The target is Na(+)-translocating NADH-quinone reductase subunit F from an unclassified Gilvibacter, possibly just one domain of it.

Target sequence: MSNRLDSALNTLYQGFYGGNLHPEDACRCAVGTLTGGWSAWKHFSDFHGSESLNYVGKVHEGLGRRYAGYLPSELLHIEAAFLSGCGYQLPLDHKSARPEDPQDTQVIYNGLLAAIGELCRLDGVPDLVPHTKTLERIFAERQLQTA

Starting binder sequence: MTLVYEKEHDLFWLYDDDGELVMAAAAMHEDGKNKVMVFDADGNPLDDDAAYELMIRLIKEMGLDYERA

Folding the sequences together gives this model.
Amino acid sequence: MSNRLDSALNTLYQGFYGGNLHPEDACRCAVGTLTGGWSAWKHFSDFHGSESLNYVGKVHEGLGRRYAGYLPSELLHIEAAFLSGCGYQLPLDHKSARPEDPQDTQVIYNGLLAAIGELCRLDGVPDLVPHTKTLERIFAERQLQTA
Amino acid sequence: MTLVYEKEHDLFWLYDDDGELVMAAAAMHEDGKNKVMVFDADGNPLDDDAAYELMIRLIKEMGLDYERA
């Protein structure tokens, strides 16, 4: 498992277990959780949930800038996967389908699984989603050690 | 100075004779016009008339007509 993948899984699972993943708060959505807030990466696209870099994002990606080990475009894909897994129709706008209860634990868990799938895809490794019980045992143990 | 075009992100990269990045420009294609936004070597927008004049002149030397965004 790559260092960025292990770190991302740990961070996302800790956010999920702590009740801190919120799909409608960009600071606490998947990438906000991975990067410690919205401000570091909010300038790379024109709206939350976009898969397209704006001009600032394109320049920073061309400079090789990484956040939690991910390029700006990779961060946009992780966020979109999480939102889609929660049940949001992308792109986000007032007409897009959305889950009835965005704060429901099952909604957020489905988003987490989709984000894990995307993390694996970005690293070119087998999808870990079929093995979530093993992951959840590992990361639950790590959370108890840090608490 | 060497100006390099990056197709993937539609960017121009300007390097000095030592190979160090001087500035970058993002290409914009709006309403049939070709425009650039200039950035410094750290990726911050650069609002400097001389920087824009230099970038636009170097792009024109490549055979392309761009204007300031």
């Amino acid at each position: 498992m790559s260092n960025r993948l292990d770190s991302a899984l740990n961070t996302l699972y800790q956010g999920f277990y702590g009740g801190n993943l919120h799909p409608e708060d960009a600071c606490r959505c998947a990438v906000g959780t991975l990067t410690g807030g919205w401000s570091a990466w909010k300038h790379f696209s024109d709206f939350h949930g976009s898969e397209s870099l704006n001009y600032v994002g394109k320049v920073h990606e061309g400079l090789g800038r990484r956040y939690a080990g991910y390029l700006p475009s990779e961060l946009l894909h992780i966020e979109a996967a999480f939102l889609s897994g929660c049940g949001y129709q992308l792109p986000l706008d007032h007409k897009s389908a959305r889950p009835e209860d965005p704060q429901d634990t099952q909604v957020i868990y489905n988003g987490l699984l989709a984000a894990i799938g995307e993390l694996c895809r970005l690293d070119g490794v087998p999808d870990l989603v079929p093995h979530t019980k093993t992951l959840e045992r590992i990361f639950a143990e790590r959370q108890l050690q840090t608490a | 100075m060497t100006l390099v075009y990056e197709k993937e992100h539609d960017l121009f990269w300007l390097y000095d004779d030592d190979g160090e990045l001087v500035m970058a420009a993002a290409a914009m294609h709006e309403d049939g016009k070709n425009k650039v936004m200039v950035f410094d070597a750290d990726g911050n927008p650069l609002d400097d008339d001389a920087a824009y004049e230099l970038m636009i002149r170097l792009i024109k030397e490549m055979g392309l007509d761009y204007e300031r965004a």

All structures and binding outcomes here are computed predictions, with no experimental measurements behind them.

## Design 1: F39L

Is the binder with F39L better than the baseline, the best design so far (here, the starting sequence)?

Prediction: No, it is a far poorer binder. In the baseline, F39 on strand 4 packs against the target's helical residues Y55, V56 and V59. With leucine, no reliable bound structure emerges, suggesting that hydrophobicity alone cannot replace the broad, flat ring.

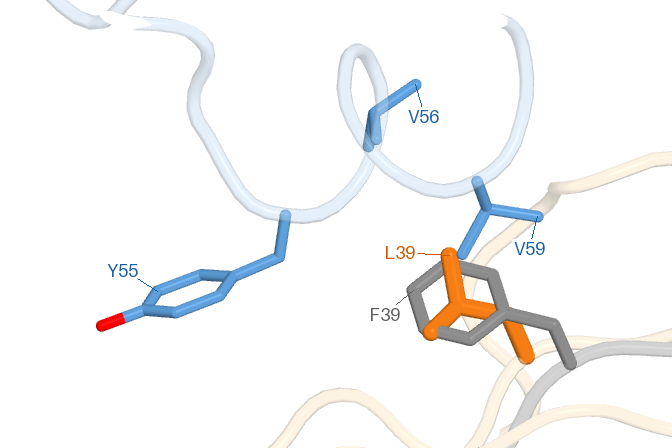
F39L beside target Y55, V56 and V59, with the old side chain in gray, the new in orange and target residues in blue. Throughout, dashed lines are the polar contacts of just the one model drawn; some don't hold up in repeat predictions, and the text doesn't count them.

## Design 2: L11A, A26L, D42Y

What do L11A, A26L and D42Y together do to binding?

Prediction: They impair it severely. In the baseline, L11 on strand 2 rests against target K58 and V59, A26 on strand 3 meets target Y55, and the loop residue D42 makes a backbone hydrogen bond to target R65. The variant cannot be placed with confidence. Lost packing at 11 or crowding at 26 could be responsible, but no substitution is isolated.

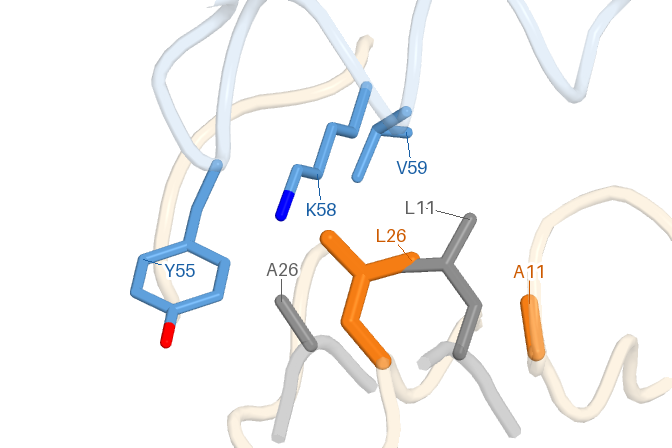
A26L and L11A with target Y55, K58 and V59.

## Design 3: M28W

How does M28W affect recognition of the target?

Prediction: Recognition suffers. Tryptophan on strand 3 lies against target Y55 as methionine does, but the binder's L11 loses contact with target V59. The rigid, bulky ring may nudge the sheet out of its close fit.

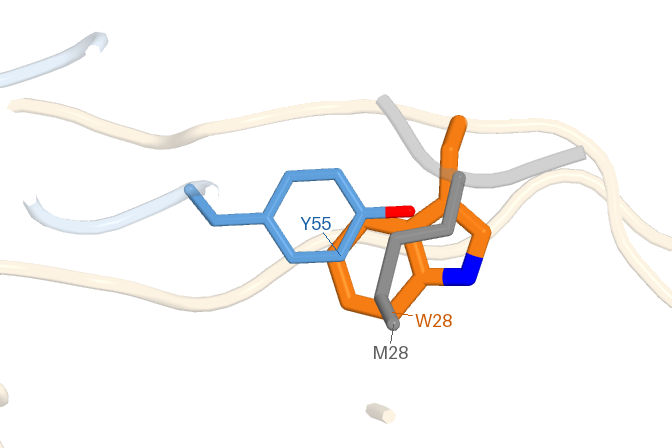
M28W next to target Y55.

## Design 4: A26E

Is the A26E variant a stronger or a weaker candidate?

Prediction: Much weaker, it seems. The binder's small A26 sits against target Y55, and glutamate leaves no dependable binding pose. A longer, charged side chain probably lacks both room and access to water here.

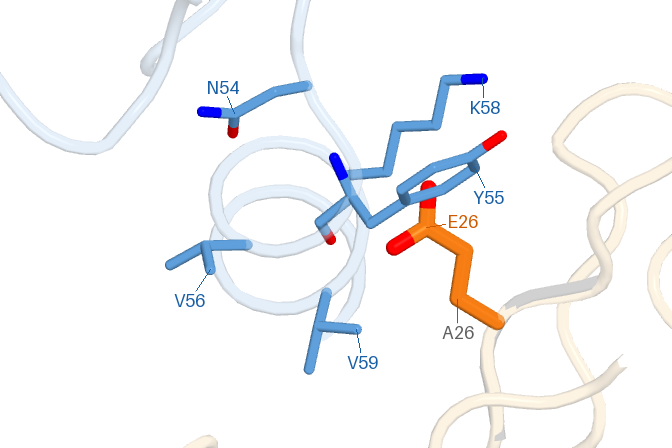
A26E laid onto the earlier pose, near target N54, Y55, V56, K58 and V59.

## Design 5: L11K

Does L11K make a better binder than the baseline?

Prediction: No, a much poorer one. The binder's L11 packs against target K58 and V59, whereas the lysine variant finds no convincing placement. It likely suffers from bringing a positive charge next to both another lysine and a nonpolar valine.

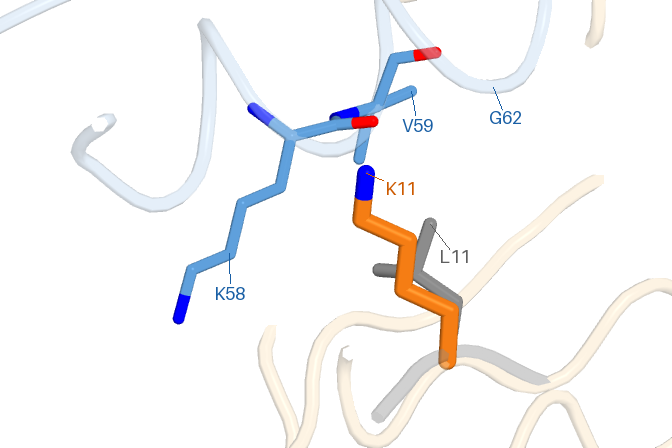
L11K superimposed on the earlier pose, with target K58, V59 and G62.

## Design 6: K7E, M28Q, D65E

What effect do K7E, M28Q and D65E have on binding?

Prediction: They enhance it. Binder loop positions 7 and 65 have no persistent target contact before or after, and Q28 keeps methionine's packing against target Y55. Elsewhere, the binder's A27 gains a backbone hydrogen bond to target K58, while its E30 hydrogen-bonds to Y55 and its M37 packs against that residue.

Glutamine, slender like methionine but more polar, may let the sheet settle closer, though the credit cannot be assigned to one substitution. All three carry forward into the new baseline.

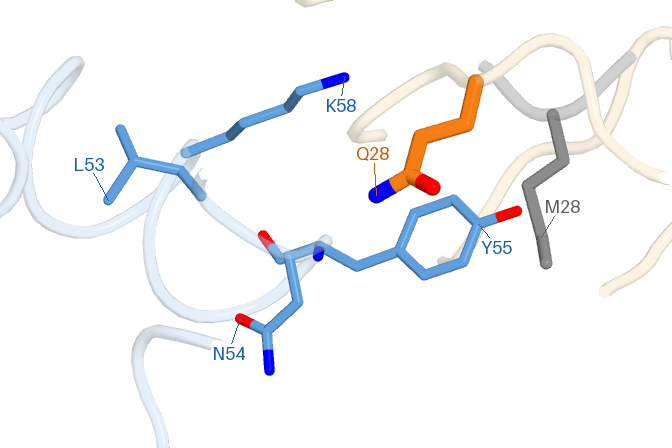
M28Q among target L53, N54, Y55 and K58.

## Design 7: A69P

What happens to target recognition with A69P?

Prediction: It looks essentially the same. The binder's C-terminal residue touches target Y55 as either alanine or proline, so this loop position seems to accept either compact side chain. The baseline keeps alanine.

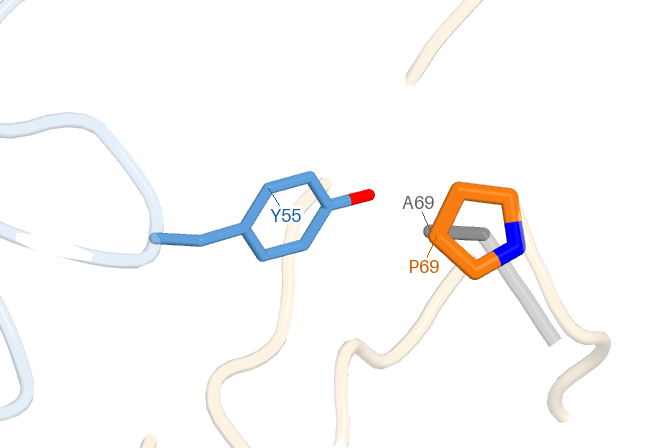
A69P beside target Y55.

## Design 8: L11F, L21H, F39V

Would L11F, L21H and F39V give a stronger or a weaker candidate?

Prediction: Far weaker, it seems. In the baseline, L11 and F39 both lean on target V59, and the loop residue L21 only grazes target L63. No trustworthy complex forms for the variant. Enlarging one central side chain while shrinking another may spoil the fit, but their effects cannot be separated here.

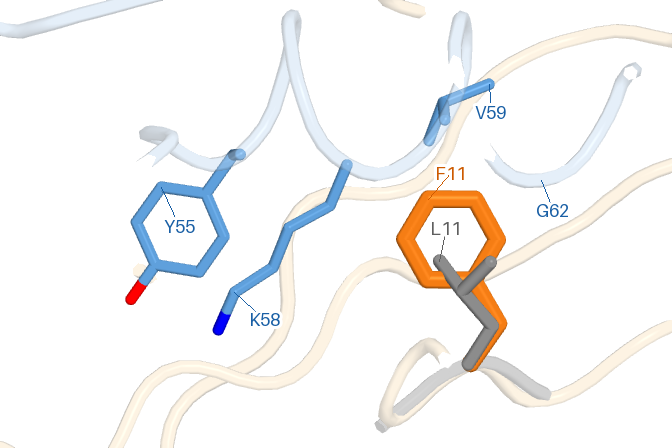
L11F placed on the earlier pose, with target Y55, K58, V59 and G62.

## Design 9: Q28V

Is the Q28V version a better binder than the baseline?

Prediction: No, it is poorer. Valine still touches target Y55, but the binder loses the A27 backbone hydrogen bond to target K58, along with the E30 hydrogen bond and A69 packing at Y55. A short, branched side chain may support the surrounding contacts less well than a longer, flexible one.

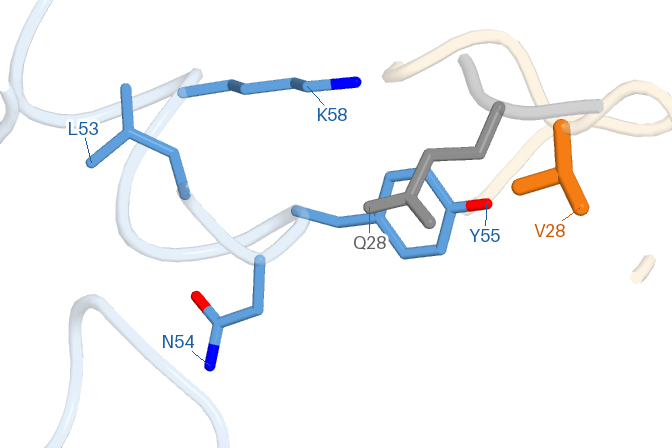
Q28V with target L53, N54, Y55 and K58.

## Design 10: F39V

What does F39V alone do to binding?

Prediction: It impairs binding greatly, leaving no reliable pose. Valine is presumably too short to span target Y55, V56 and V59 as phenylalanine does. This substitution could by itself account for the result of design 8.

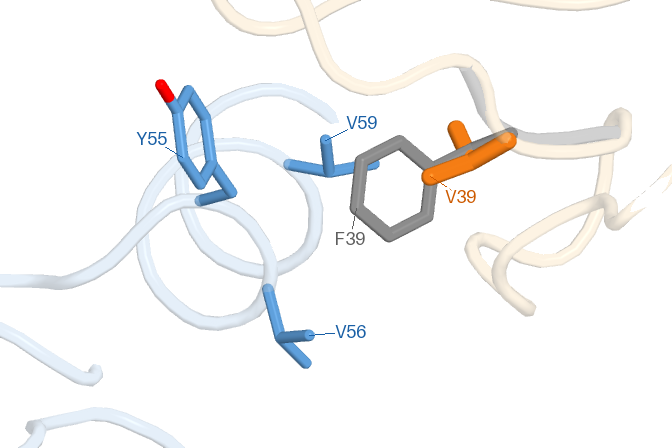
F39V facing target Y55, V56 and V59.

## Design 11: F39Y

How does F39Y change recognition of the target?

Prediction: Recognition suffers badly. Tyrosine retains the ring that packs against target Y55, V56 and V59, yet the binder has no well-defined placement. The added hydroxyl may be too bulky or too polar for this hydrophobic patch.

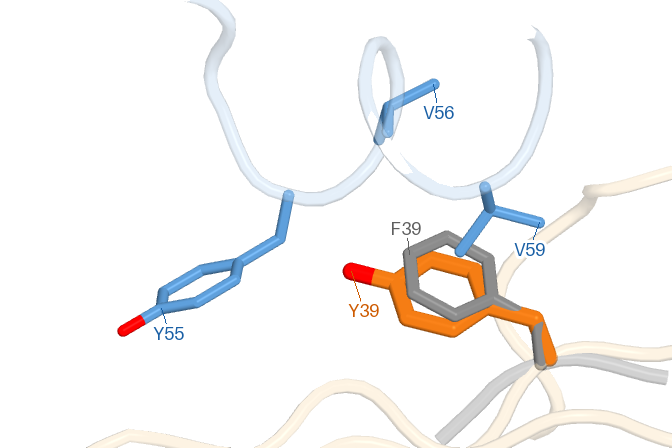
F39Y with target Y55, V56 and V59.

## Design 12: F39S

Does F39S make a stronger or a weaker candidate?

Prediction: A much weaker one, it seems. Serine only brushes target V59 and gives up the packing on Y55 and V56. The binder's Q28 gains a hydrogen bond to Y55 while E30 loses its own, and D42 forms a salt bridge with target R65. These polar gains apparently cannot make up for the missing ring.

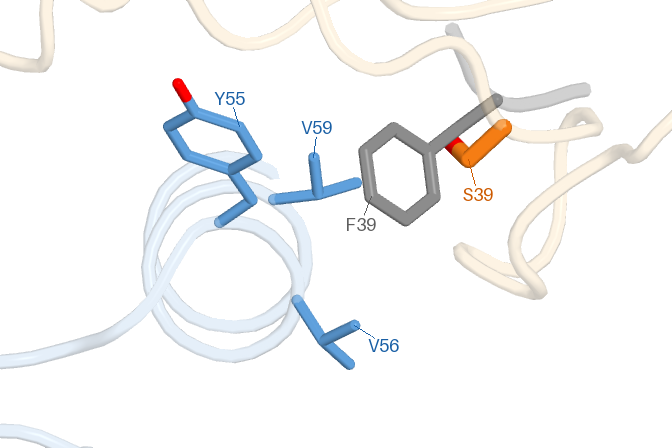
F39S opposite target Y55, V56 and V59.

## Design 13: Q28Y

Does the Q28Y binder outperform the baseline?

Prediction: No, it is far poorer. Glutamine packs against target Y55, but with tyrosine the bound arrangement becomes uncertain. Together with M28W, this suggests that large rings fit poorly at position 28.

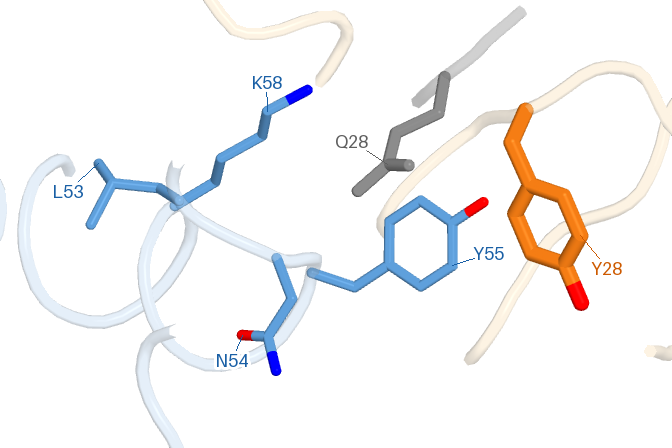
Q28Y near target L53, N54, Y55 and K58.

## Design 14: W13V

What does W13V do to binding?

Prediction: It impairs binding sharply. On strand 2, W13 covers target G62 and L63; valine makes no lasting contact, and the binder adopts a different pose. Glycine's lack of a side chain probably leaves a flat spot that tryptophan can reach and valine cannot.

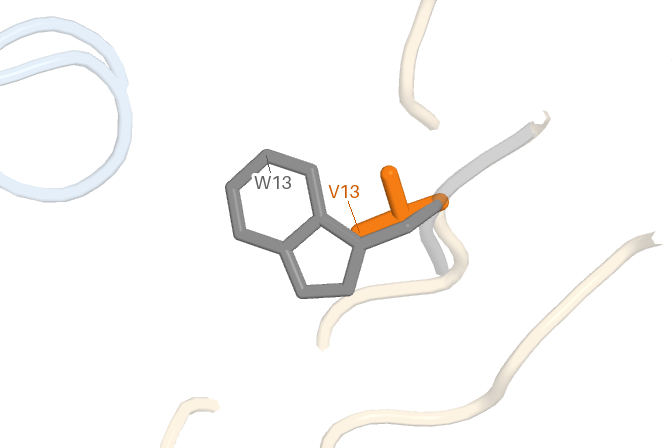
W13V, with the old binder laid onto the new pose and no target residue close enough to draw.

## Design 15: L11E, F39L, A41V

How do L11E, F39L and A41V affect recognition?

Prediction: Recognition suffers heavily, and no credible pose remains. The baseline's L11 and F39 pack around target V59, while its loop residue A41 scarcely reaches target L63. Glutamate might in principle pair with target K58, but it removes a hydrophobic side chain. Since F39L is already damaging in design 1, the other two substitutions cannot be judged.

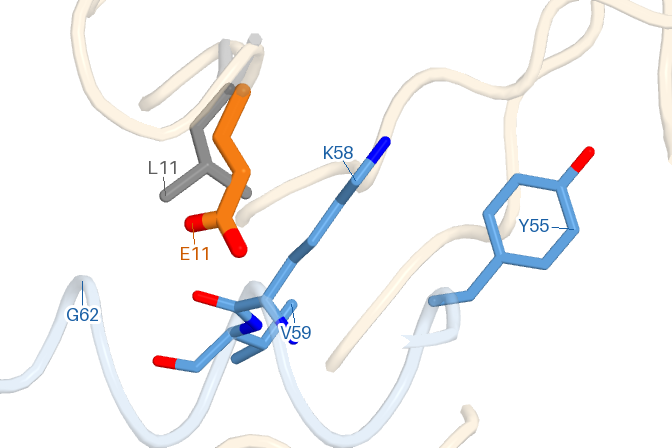
L11E overlaid on the earlier pose, with target Y55, K58, V59 and G62.

## Design 16: E6D

Is the E6D variant a stronger or a weaker candidate?

Prediction: Stronger, it seems. Position 6 on strand 1 makes no sustained target contact as either residue. The binder's H9 gains packing against target E61 and G62, while E30 loses its hydrogen bond to target Y55. The shorter side chain may reposition the nearby loop, though the contacts do not establish a cause. E6D carries forward.

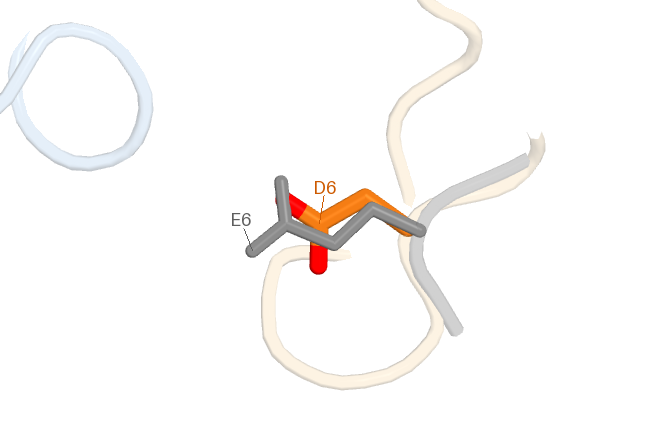
E6D, with no target residue near enough to be shown.

## What the predictions favor

The best design overall is design 16, carrying E6D, K7E, M28Q and D65E. It has a confidently modelled interface and is predicted to bind far better than the starting sequence.

Final binder sequence: MTLVYDEEHDLFWLYDDDGELVMAAAAQHEDGKNKVMVFDADGNPLDDDAAYELMIRLIKEMGLEYERA

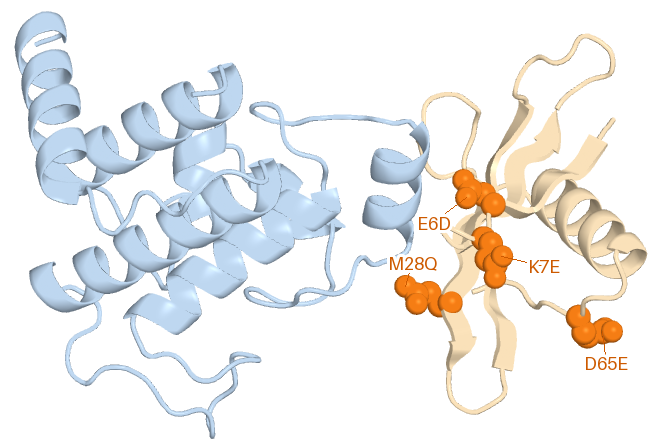
The final complex, with the target in pale blue, the binder in pale orange and side chains that differ from the start as orange spheres.

The predictions favor a binder sheet fitted closely against the target helix from Y55 to L63. Hydrophobic side chains carry the interface: F39 against target Y55, V56 and V59, L11 against K58 and V59, and W13 over G62 and L63. Around target Y55, they favor a small residue at binder position 26 and a slender, flexible one at 28, supported by M37 and either alanine or proline at 69.

The final binder also packs H9 against target E61 and G62, forms a salt bridge from D10 to target K58, and makes backbone hydrogen bonds from A27 to K58 and from D42 to target R65. These contacts are not tested individually.

The changes to avoid are replacing F39, even with leucine or tyrosine, shrinking W13, introducing charge at 11 or 26, and putting a large ring or a short, branched side chain at 28.